# Editing a nanobody against ribosomal protein bS16

The target is bacterial small ribosomal subunit protein bS16.

Target sequence: MAVRIRLKRMGRKNRAFYRICAFDAREERDGRSIEQLGTYDPMEKEESKKVVLKRERIEYWISVGAKPTETVASILKKNKILFKK

Starting nanobody, numbered sequentially along the chain: QVQLVETGGGLVQTGGSLRLSCKASGRTDITIAMGWFRQAPGKERDFVAKILWSIGHPTYADSVKGRFTISRDNASNMVYLLMNNLKPEDTAVYYCAAIVVLSYGFEKESDYDYWGQGTQVTVSS

Predicted starting complex, target first:
Amino acid sequence: MAVRIRLKRMGRKNRAFYRICAFDAREERDGRSIEQLGTYDPMEKEESKKVVLKRERIEYWISVGAKPTETVASILKKNKILFKK
Amino acid sequence: QVQLVETGGGLVQTGGSLRLSCKASGRTDITIAMGWFRQAPGKERDFVAKILWSIGHPTYADSVKGRFTISRDNASNMVYLLMNNLKPEDTAVYYCAAIVVLSYGFEKESDYDYWGQGTQVTVSS
Repeated sequence: MAVRIRLKRMGRKNRAFYRICAFDAREERDGRSIEQLGTYDPMEKEESKKVVLKRERIEYWISVGAKPTETVASILKKNKILFKK
Repeated sequence: QVQLVETGGGLVQTGGSLRLSCKASGRTDITIAMGWFRQAPGKERDFVAKILWSIGHPTYADSVKGRFTISRDNASNMVYLLMNNLKPEDTAVYYCAAIVVLSYGFEKESDYDYWGQGTQVTVSS
């Protein structure tokens, strides 16, 4: 099973809020996630609270071959989860 | 900087057991995973087992599943490889290795940042 780590939009039309989730790569954009790995609230005023990560679960999924989208990879990098080139 | 020192290698008869130990020191607070590789003469280093540091989740190469057990002790910064039912084809230098920067996958030599000096395991007929 190929797994992607991507954002799932959860907020209302004018109030974006995202879950960071593991998905089966064949699942449609709005499909069911395998696991919630964190949240991203772009409208949160306090920078340290914009992103909440379940780091151990993210590490697990990466260790078994899950691939983050470019957007998720950027979020992880900004939050000190670094990847080799 | 992480330093790794393996111990516990030696000579053992077919069907026997050995327990390898790896002591990690230095900046061990940044360790994501640790693993064991082995290298027989004239061959590349092959993946044996890995363990995620935070949750203790183990993964094994198919050739050792059911015979080898990887474990870790966070308090002592130790990683162990218990090798049961050893076979002559298990003869190799065994290396402890650590990941401190994530890679997309944890089973290739290139995924590991730090390496020990190796310990010889010889399984006689």

All structures and outcomes here are computed predictions, and no binding has been measured.

## Round 1: Tyr104→Trp

The reference, meaning the best design so far, is initially the starting nanobody. Its CDR3 residue Tyr104 rests against target loop residues Lys67, Pro68 and Phe83. Does Tyr104→Trp leave binding unchanged?

Result: No, predicted binding goes down, and the edit is dropped. Tryptophan keeps Pro68 and Phe83 but loses Lys67, suggesting that the larger ring fits less well.

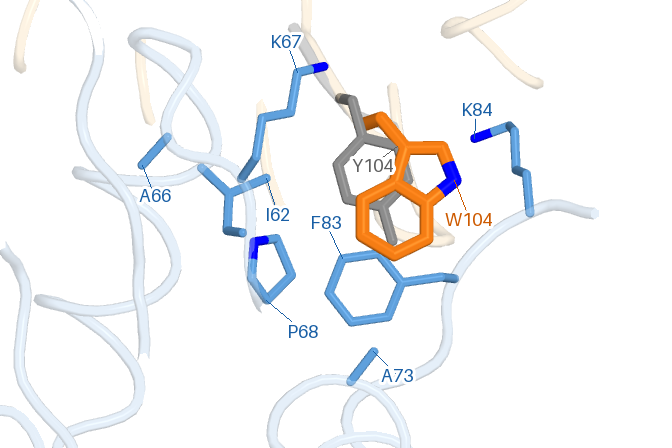
Tyr104→Trp near target Lys67, Pro68 and Phe83, with the old side chain gray, the new one orange and target residues blue. In every panel, a dashed line is a polar contact in that particular model; the description keeps to bonds found in a majority of the models.

## Round 2: Phe106→Tyr + Asp111→Glu

In CDR3, Phe106 lies against Ile62 and Ser63 of the target helix, and Asp111 makes a backbone hydrogen bond to target Lys84. Would this variant beat the reference?

Result: Probably not; it is predicted to fall short, and both edits are discarded. Its placement is uncertain, so the added hydroxyl and the longer acid cannot be judged separately.

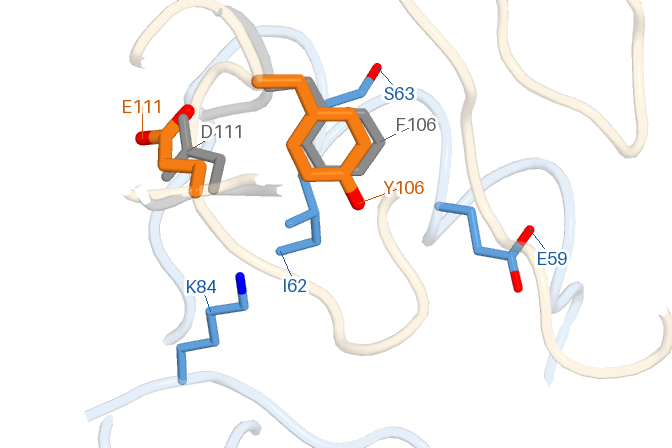
Phe106→Tyr + Asp111→Glu with target Ile62, Ser63 and Lys84.

## Round 3: Phe106→Leu + Asp111→Ser

The same two binder residues, touching target Ile62, Ser63 and Lys84, now become smaller. Keep, cut, or indifferent?

Result: Cut; predicted binding worsens sharply. No reliable binding geometry emerges. Losing the ring, the negative charge or both could be responsible.

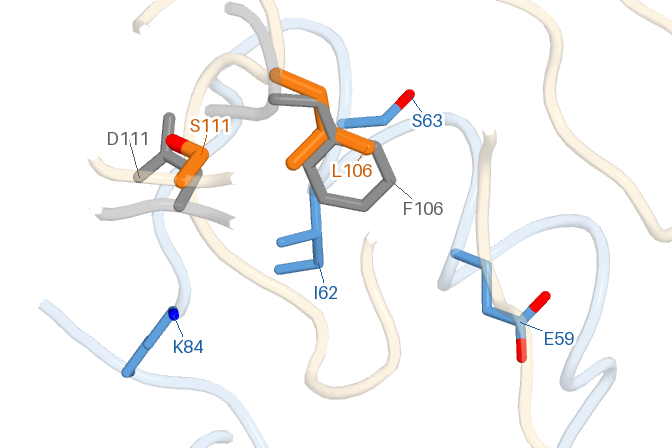
Phe106→Leu + Asp111→Ser with target Ile62, Ser63 and Lys84.

## Round 4: Ser54→His + Leu102→Glu

Ser54 in CDR2 touches target Glu56. Leu102 in CDR3 nestles against target Ile62 and Phe83, its backbone hydrogen-bonded to those of Leu82 and Lys84. What do these edits do to the strength of the complex?

Result: They weaken it greatly in the prediction and are dropped. The nanobody has no dependable position. A charge among hydrophobic side chains is a plausible cause, though His54 may contribute.

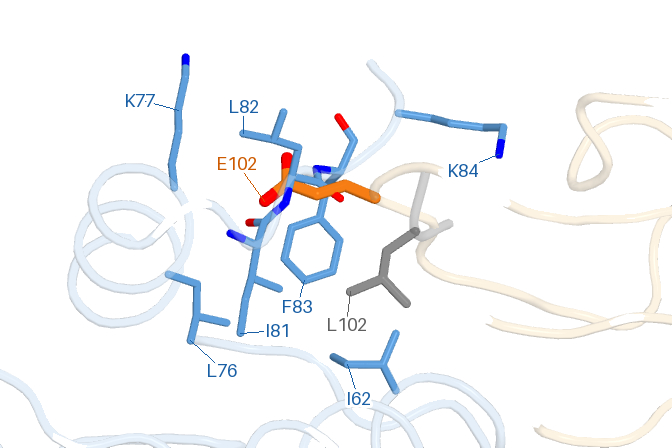
Leu102→Glu, laid onto the reference pose, with target Ile62, Leu82, Phe83 and Lys84.

## Round 5: Val101→Tyr + Phe106→Met

Val101 in CDR3 contacts target Leu82, Phe83 and Lys84, with a backbone hydrogen bond to Lys84. Phe106 touches target Ile62 and Ser63. Is this variant a poorer binder than the reference?

Result: No, it is predicted to bind better and becomes the reference. Tyr101 lies against Leu82 and Lys84, Met106 touches only Ser63, and binder Tyr104 now reaches Ile62. The backbone hydrogen bonds from binder positions 101 and 111 disappear. CDR3 may settle more comfortably, but the contacts do not explain the gain or assign it to either edit.

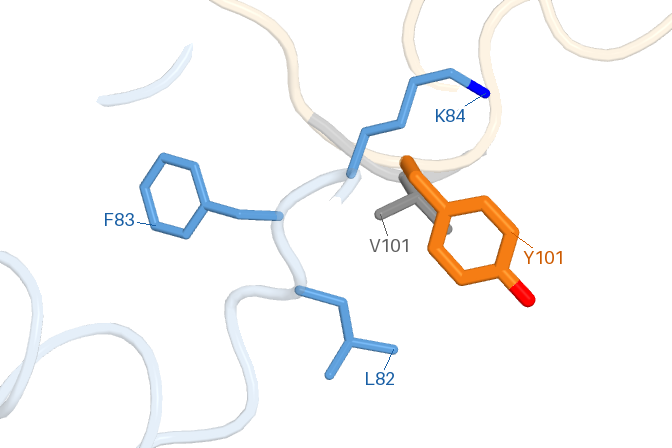
Val101→Tyr with target Leu82, Phe83 and Lys84.

## Round 6: Leu52→Gly

Leu52 in CDR2 sits against Tyr60 and Ser63 on the target helix. Is binding preserved, improved, or reduced following Leu52→Gly?

Result: Greatly reduced in the prediction, so leucine stays. The variant cannot be placed reliably. Removing the side chain probably takes away hydrophobic packing against Tyr60 and may loosen CDR2.

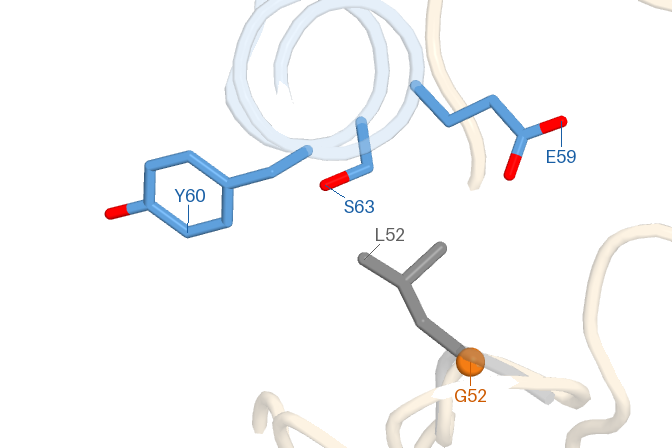
Leu52→Gly, laid onto the reference pose, with target Tyr60 and Ser63.

## Round 7: Ser54→Arg + Lys108→Ser

Binder Ser54 touches target Glu56, while Lys108 in CDR3 makes no lasting target contact. Do these edits leave binding unchanged?

Result: Yes, predicted binding is about the same, and neither is retained. Arg54 lies along target Arg55, Glu56 and Glu59, forming a salt bridge with Glu59. Ser108 stays clear of the target. Repulsion from Arg55 may offset the bridge, or the second edit may mask a benefit.

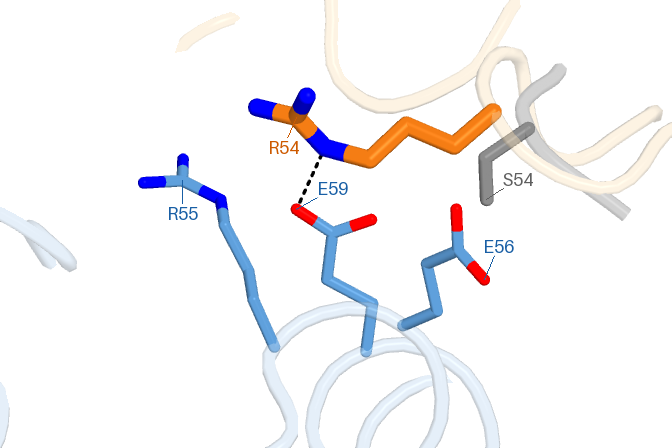
Ser54→Arg with target Arg55, Glu56 and Glu59.

## Round 8: Ser110→Ala

Ser110 in CDR3 only grazes target Lys84. Would the Ser110→Ala variant beat the reference?

Result: Probably not; they are predicted to be even, and serine stays. Alanine brushes Lys84 just as lightly, so the hydroxyl seems to contribute little.

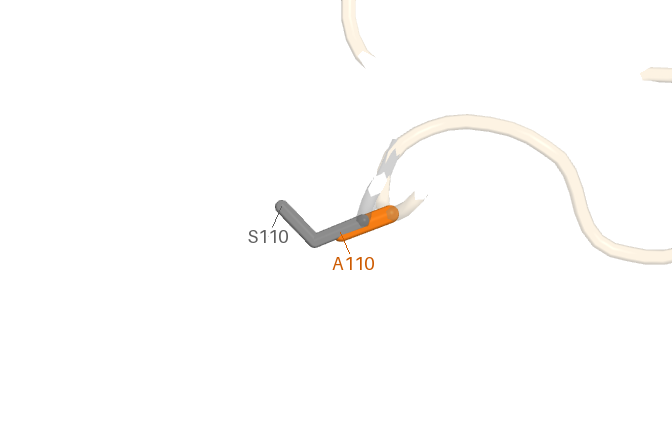
Ser110→Ala, with no target residue close enough to be drawn.

## Round 9: Ile32→Val + Ser103→Tyr

Ile32 in CDR1 makes marginal contact with target Glu59, as does Ser103 in CDR3 with target Ile62 and Lys84. Keep, cut, or indifferent?

Result: Cut; predicted binding falls steeply. The modelled arrangement is uncertain. A bulky ring beside binder Leu102 might disturb its backbone pairing with the target, but the shortening at position 32 could also matter.

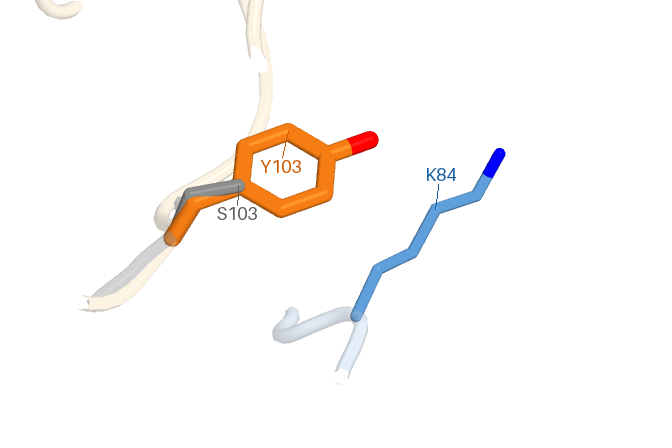
Ser103→Tyr with target Lys84.

## Round 10: Leu52→Tyr

Binder Leu52, against target Tyr60 and Ser63, now becomes aromatic. What does Leu52→Tyr do to the strength of the complex?

Result: It weakens the predicted complex severely and is rejected. No clear docking position emerges. Since glycine also fares badly, this spot probably needs a medium-sized hydrophobic side chain.

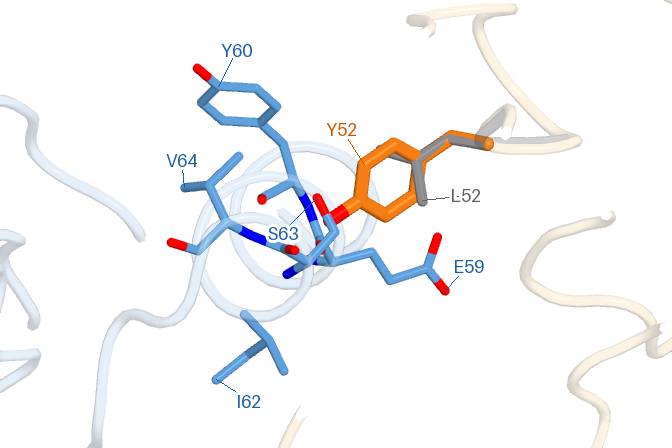
Leu52→Tyr, laid onto the reference pose, with target Glu59, Tyr60 and Ser63.

## Round 11: Met106→Val

Binder Met106 rests on target Ser63. Is the Met106→Val variant a poorer binder than the reference?

Result: Yes, it is predicted to be much poorer, so methionine stays. Its placement is unreliable. Short, beta-branched valine may lack the reach of methionine or phenylalanine, or may distort CDR3.

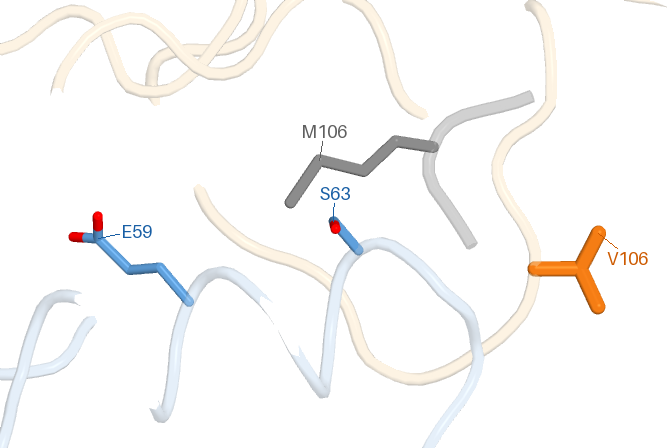
Met106→Val, laid onto the reference pose, with target Glu59 and Ser63.

## Round 12: Leu102→Phe + Tyr104→Ser

Binder Leu102 touches target Glu59, Ile62 and Phe83 and pairs its backbone with Leu82 and Lys84. Binder Tyr104 contacts target Ile62, Pro68 and Phe83. Is binding preserved, improved, or reduced?

Result: Heavily reduced in the prediction, and both edits are dropped. The model finds no convincing arrangement. Phenylalanine may crowd its site, serine may give up hydrophobic packing, or both.

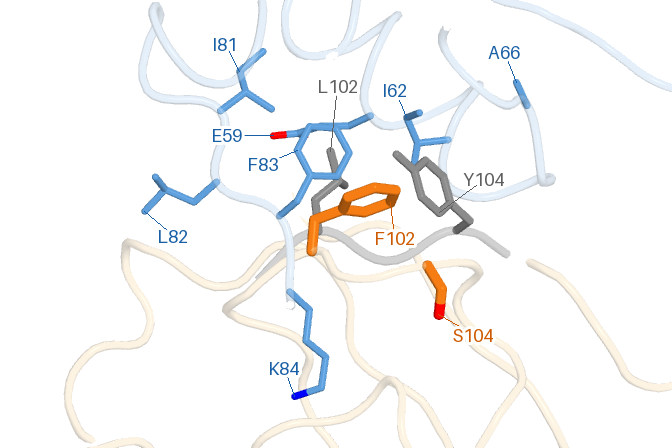
Leu102→Phe + Tyr104→Ser, laid onto the reference pose, with target Glu59, Ile62 and Phe83.

## Round 13: Leu102→Ile + Asp111→Gly

Binder Leu102 has the same packing and backbone bonds as before, while Asp111 only skims target Lys84. Do these edits leave binding unchanged?

Result: No, predicted binding goes far down, and neither is kept. The geometry is again uncertain. Isoleucine branches closer to the backbone and may fit poorly, while glycine may make CDR3 too flexible.

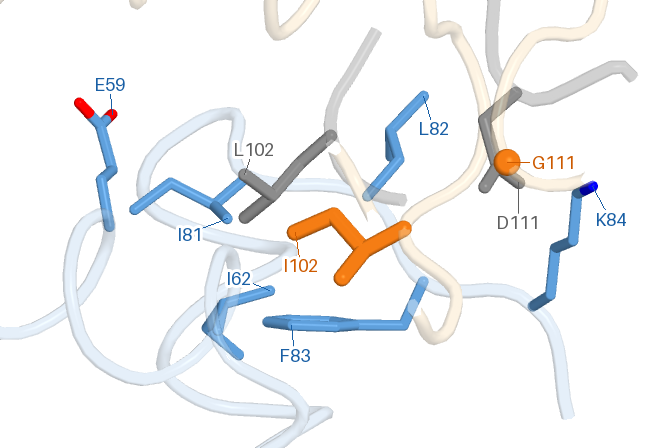
Leu102→Ile + Asp111→Gly with target Ile62, Phe83 and Lys84.

## Round 14: Tyr104→Ile

Binder Tyr104 lies against target Ile62, Pro68 and Phe83. Would the Tyr104→Ile variant beat the reference?

Result: Most likely, yes; predicted binding improves, making this the new reference. Ile104 meets target Gly65, Lys67 and Pro68 instead. Together with the tryptophan result, this suggests that a compact hydrophobic side chain follows the target loop better than a large ring.

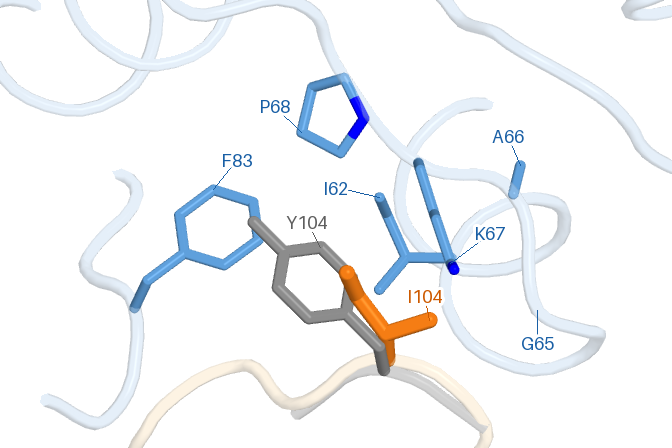
Tyr104→Ile with target Gly65, Lys67 and Pro68.

## Round 15: Ile30→Glu + Ser54→Arg

Ile30 in CDR1 has no persistent target contact, and binder Ser54 now hydrogen-bonds to target Glu59. Keep, cut, or indifferent?

Result: Keep; predicted binding improves, and both edits enter the reference. Arg54 again lies along target Arg55, Glu56 and Glu59, bridging to Glu59 despite the nearby positive Arg55. Glu30 stays off the target, and binder Leu102 gains contact with target Ile81. The bridge may help, but it also forms in round 7 without a gain, so arginine alone cannot take the credit.

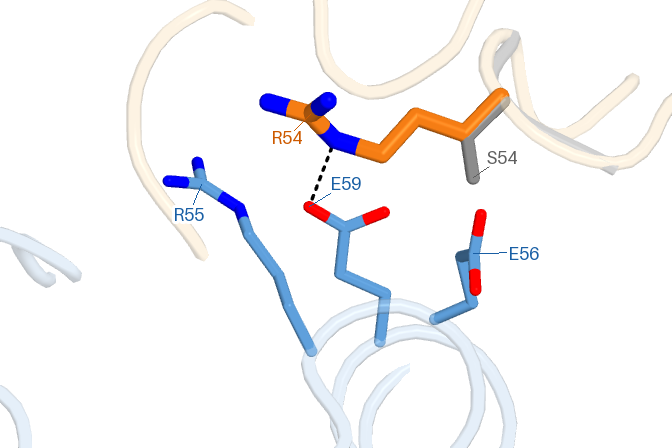
Ser54→Arg with target Arg55, Glu56 and Glu59.

## Round 16: Gly105→Arg

Gly105 in CDR3 shares a backbone-to-backbone hydrogen bond with target Ile62. What does Gly105→Arg do to the strength of the complex?

Result: Nothing notable is predicted, and glycine stays. Arginine preserves the bond and adds contact with target Gly65. This position probably works mainly through its backbone.

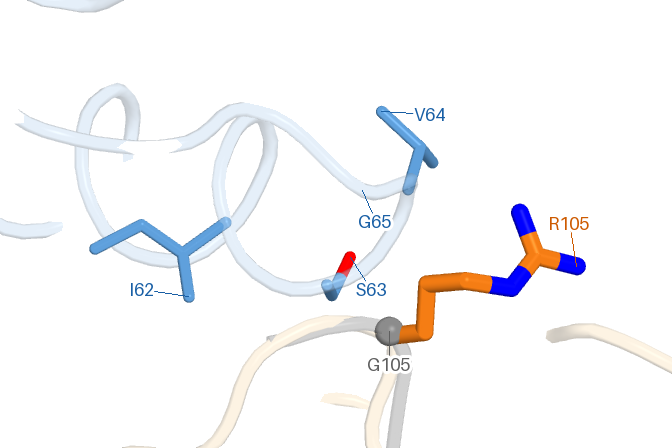
Gly105→Arg with target Ile62 and Gly65.

## Round 17: Arg54→Trp + Ile104→Val

Binder Arg54 lies along target Arg55, Glu56 and Glu59, with a salt bridge to Glu59. Binder Ile104 touches target Gly65 and Lys67. Is this variant a poorer binder than the reference?

Result: Yes, far poorer in the prediction, and both edits are discarded. It has no trustworthy placement. Tryptophan cannot form the bridge and may be too bulky, while valine may be too short; their effects cannot be separated.

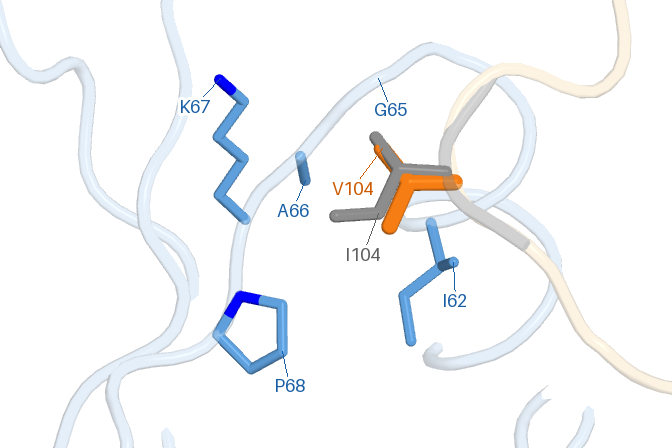
Ile104→Val with target Gly65, Lys67 and Pro68.

## Round 18: Asp113→Asn

Asp113 in CDR3 forms a salt bridge with target Lys84. Is binding preserved, improved, or reduced following Asp113→Asn?

Result: Reduced in the prediction, so aspartate stays. Asparagine makes only glancing contact with Lys84, and a new backbone hydrogen bond from binder Ser110 to Lys84 does not make up the difference. The two side chains are similar in size, which points to the lost charge.

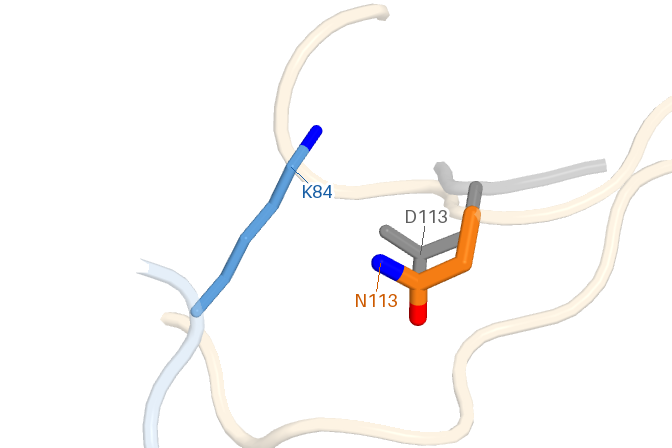
Asp113→Asn with target Lys84.

## The final design

The best design is the reference from round 15, carrying Ile30→Glu + Ser54→Arg + Val101→Tyr + Tyr104→Ile + Phe106→Met. It is predicted to bind far better than the starting nanobody, and its interface is modelled with confidence.

Final sequence: QVQLVETGGGLVQTGGSLRLSCKASGRTDETIAMGWFRQAPGKERDFVAKILWRIGHPTYADSVKGRFTISRDNASNMVYLLMNNLKPEDTAVYYCAAIVYLSIGMEKESDYDYWGQGTQVTVSS

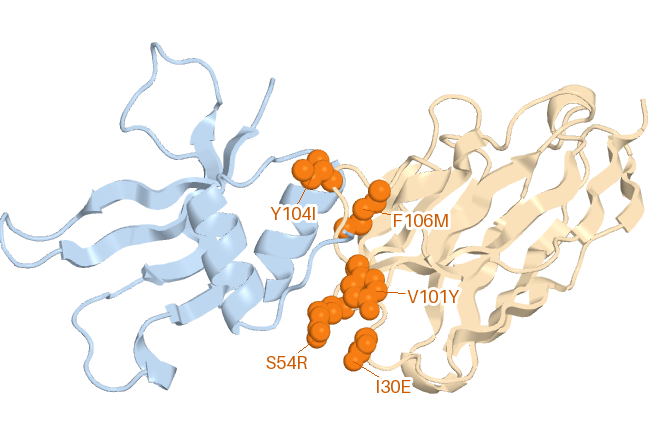
The final complex, with the target pale blue, the binder pale orange and side chains that differ from the start as orange spheres.

## What this target wants from a binder

Along the target helix, the predictions favor a medium-sized hydrophobic residue, binder Leu52, against target Tyr60 and Ser63, and the long, flexible Met106 against Ser63. Binder Arg54 suits target Glu59, although its gain appears only alongside Glu30. Binder Ile32, Lys50, Ile55 and His57 also contact the helix, but none is tested alone.

At the target's loops, the predictions favor compact Ile104 against target Gly65 and Lys67, and a negative charge at binder position 113 facing target Lys84. Binder Leu102 fits among target Ile62, Ile81 and Phe83; every variant replacing it fares much worse, though each carries a second edit. Binder Tyr101, introduced with Met106, covers target Leu82 and Lys84. The favored design also keeps backbone hydrogen bonds from Leu102 to target Leu82 and Lys84, and from Gly105 to target Ile62.

The predictions argue against glycine or tyrosine at binder position 52, tryptophan at 104, valine at 106 and a neutral amide at 113. They tolerate arginine at 105 and alanine at 110, without a gain from either.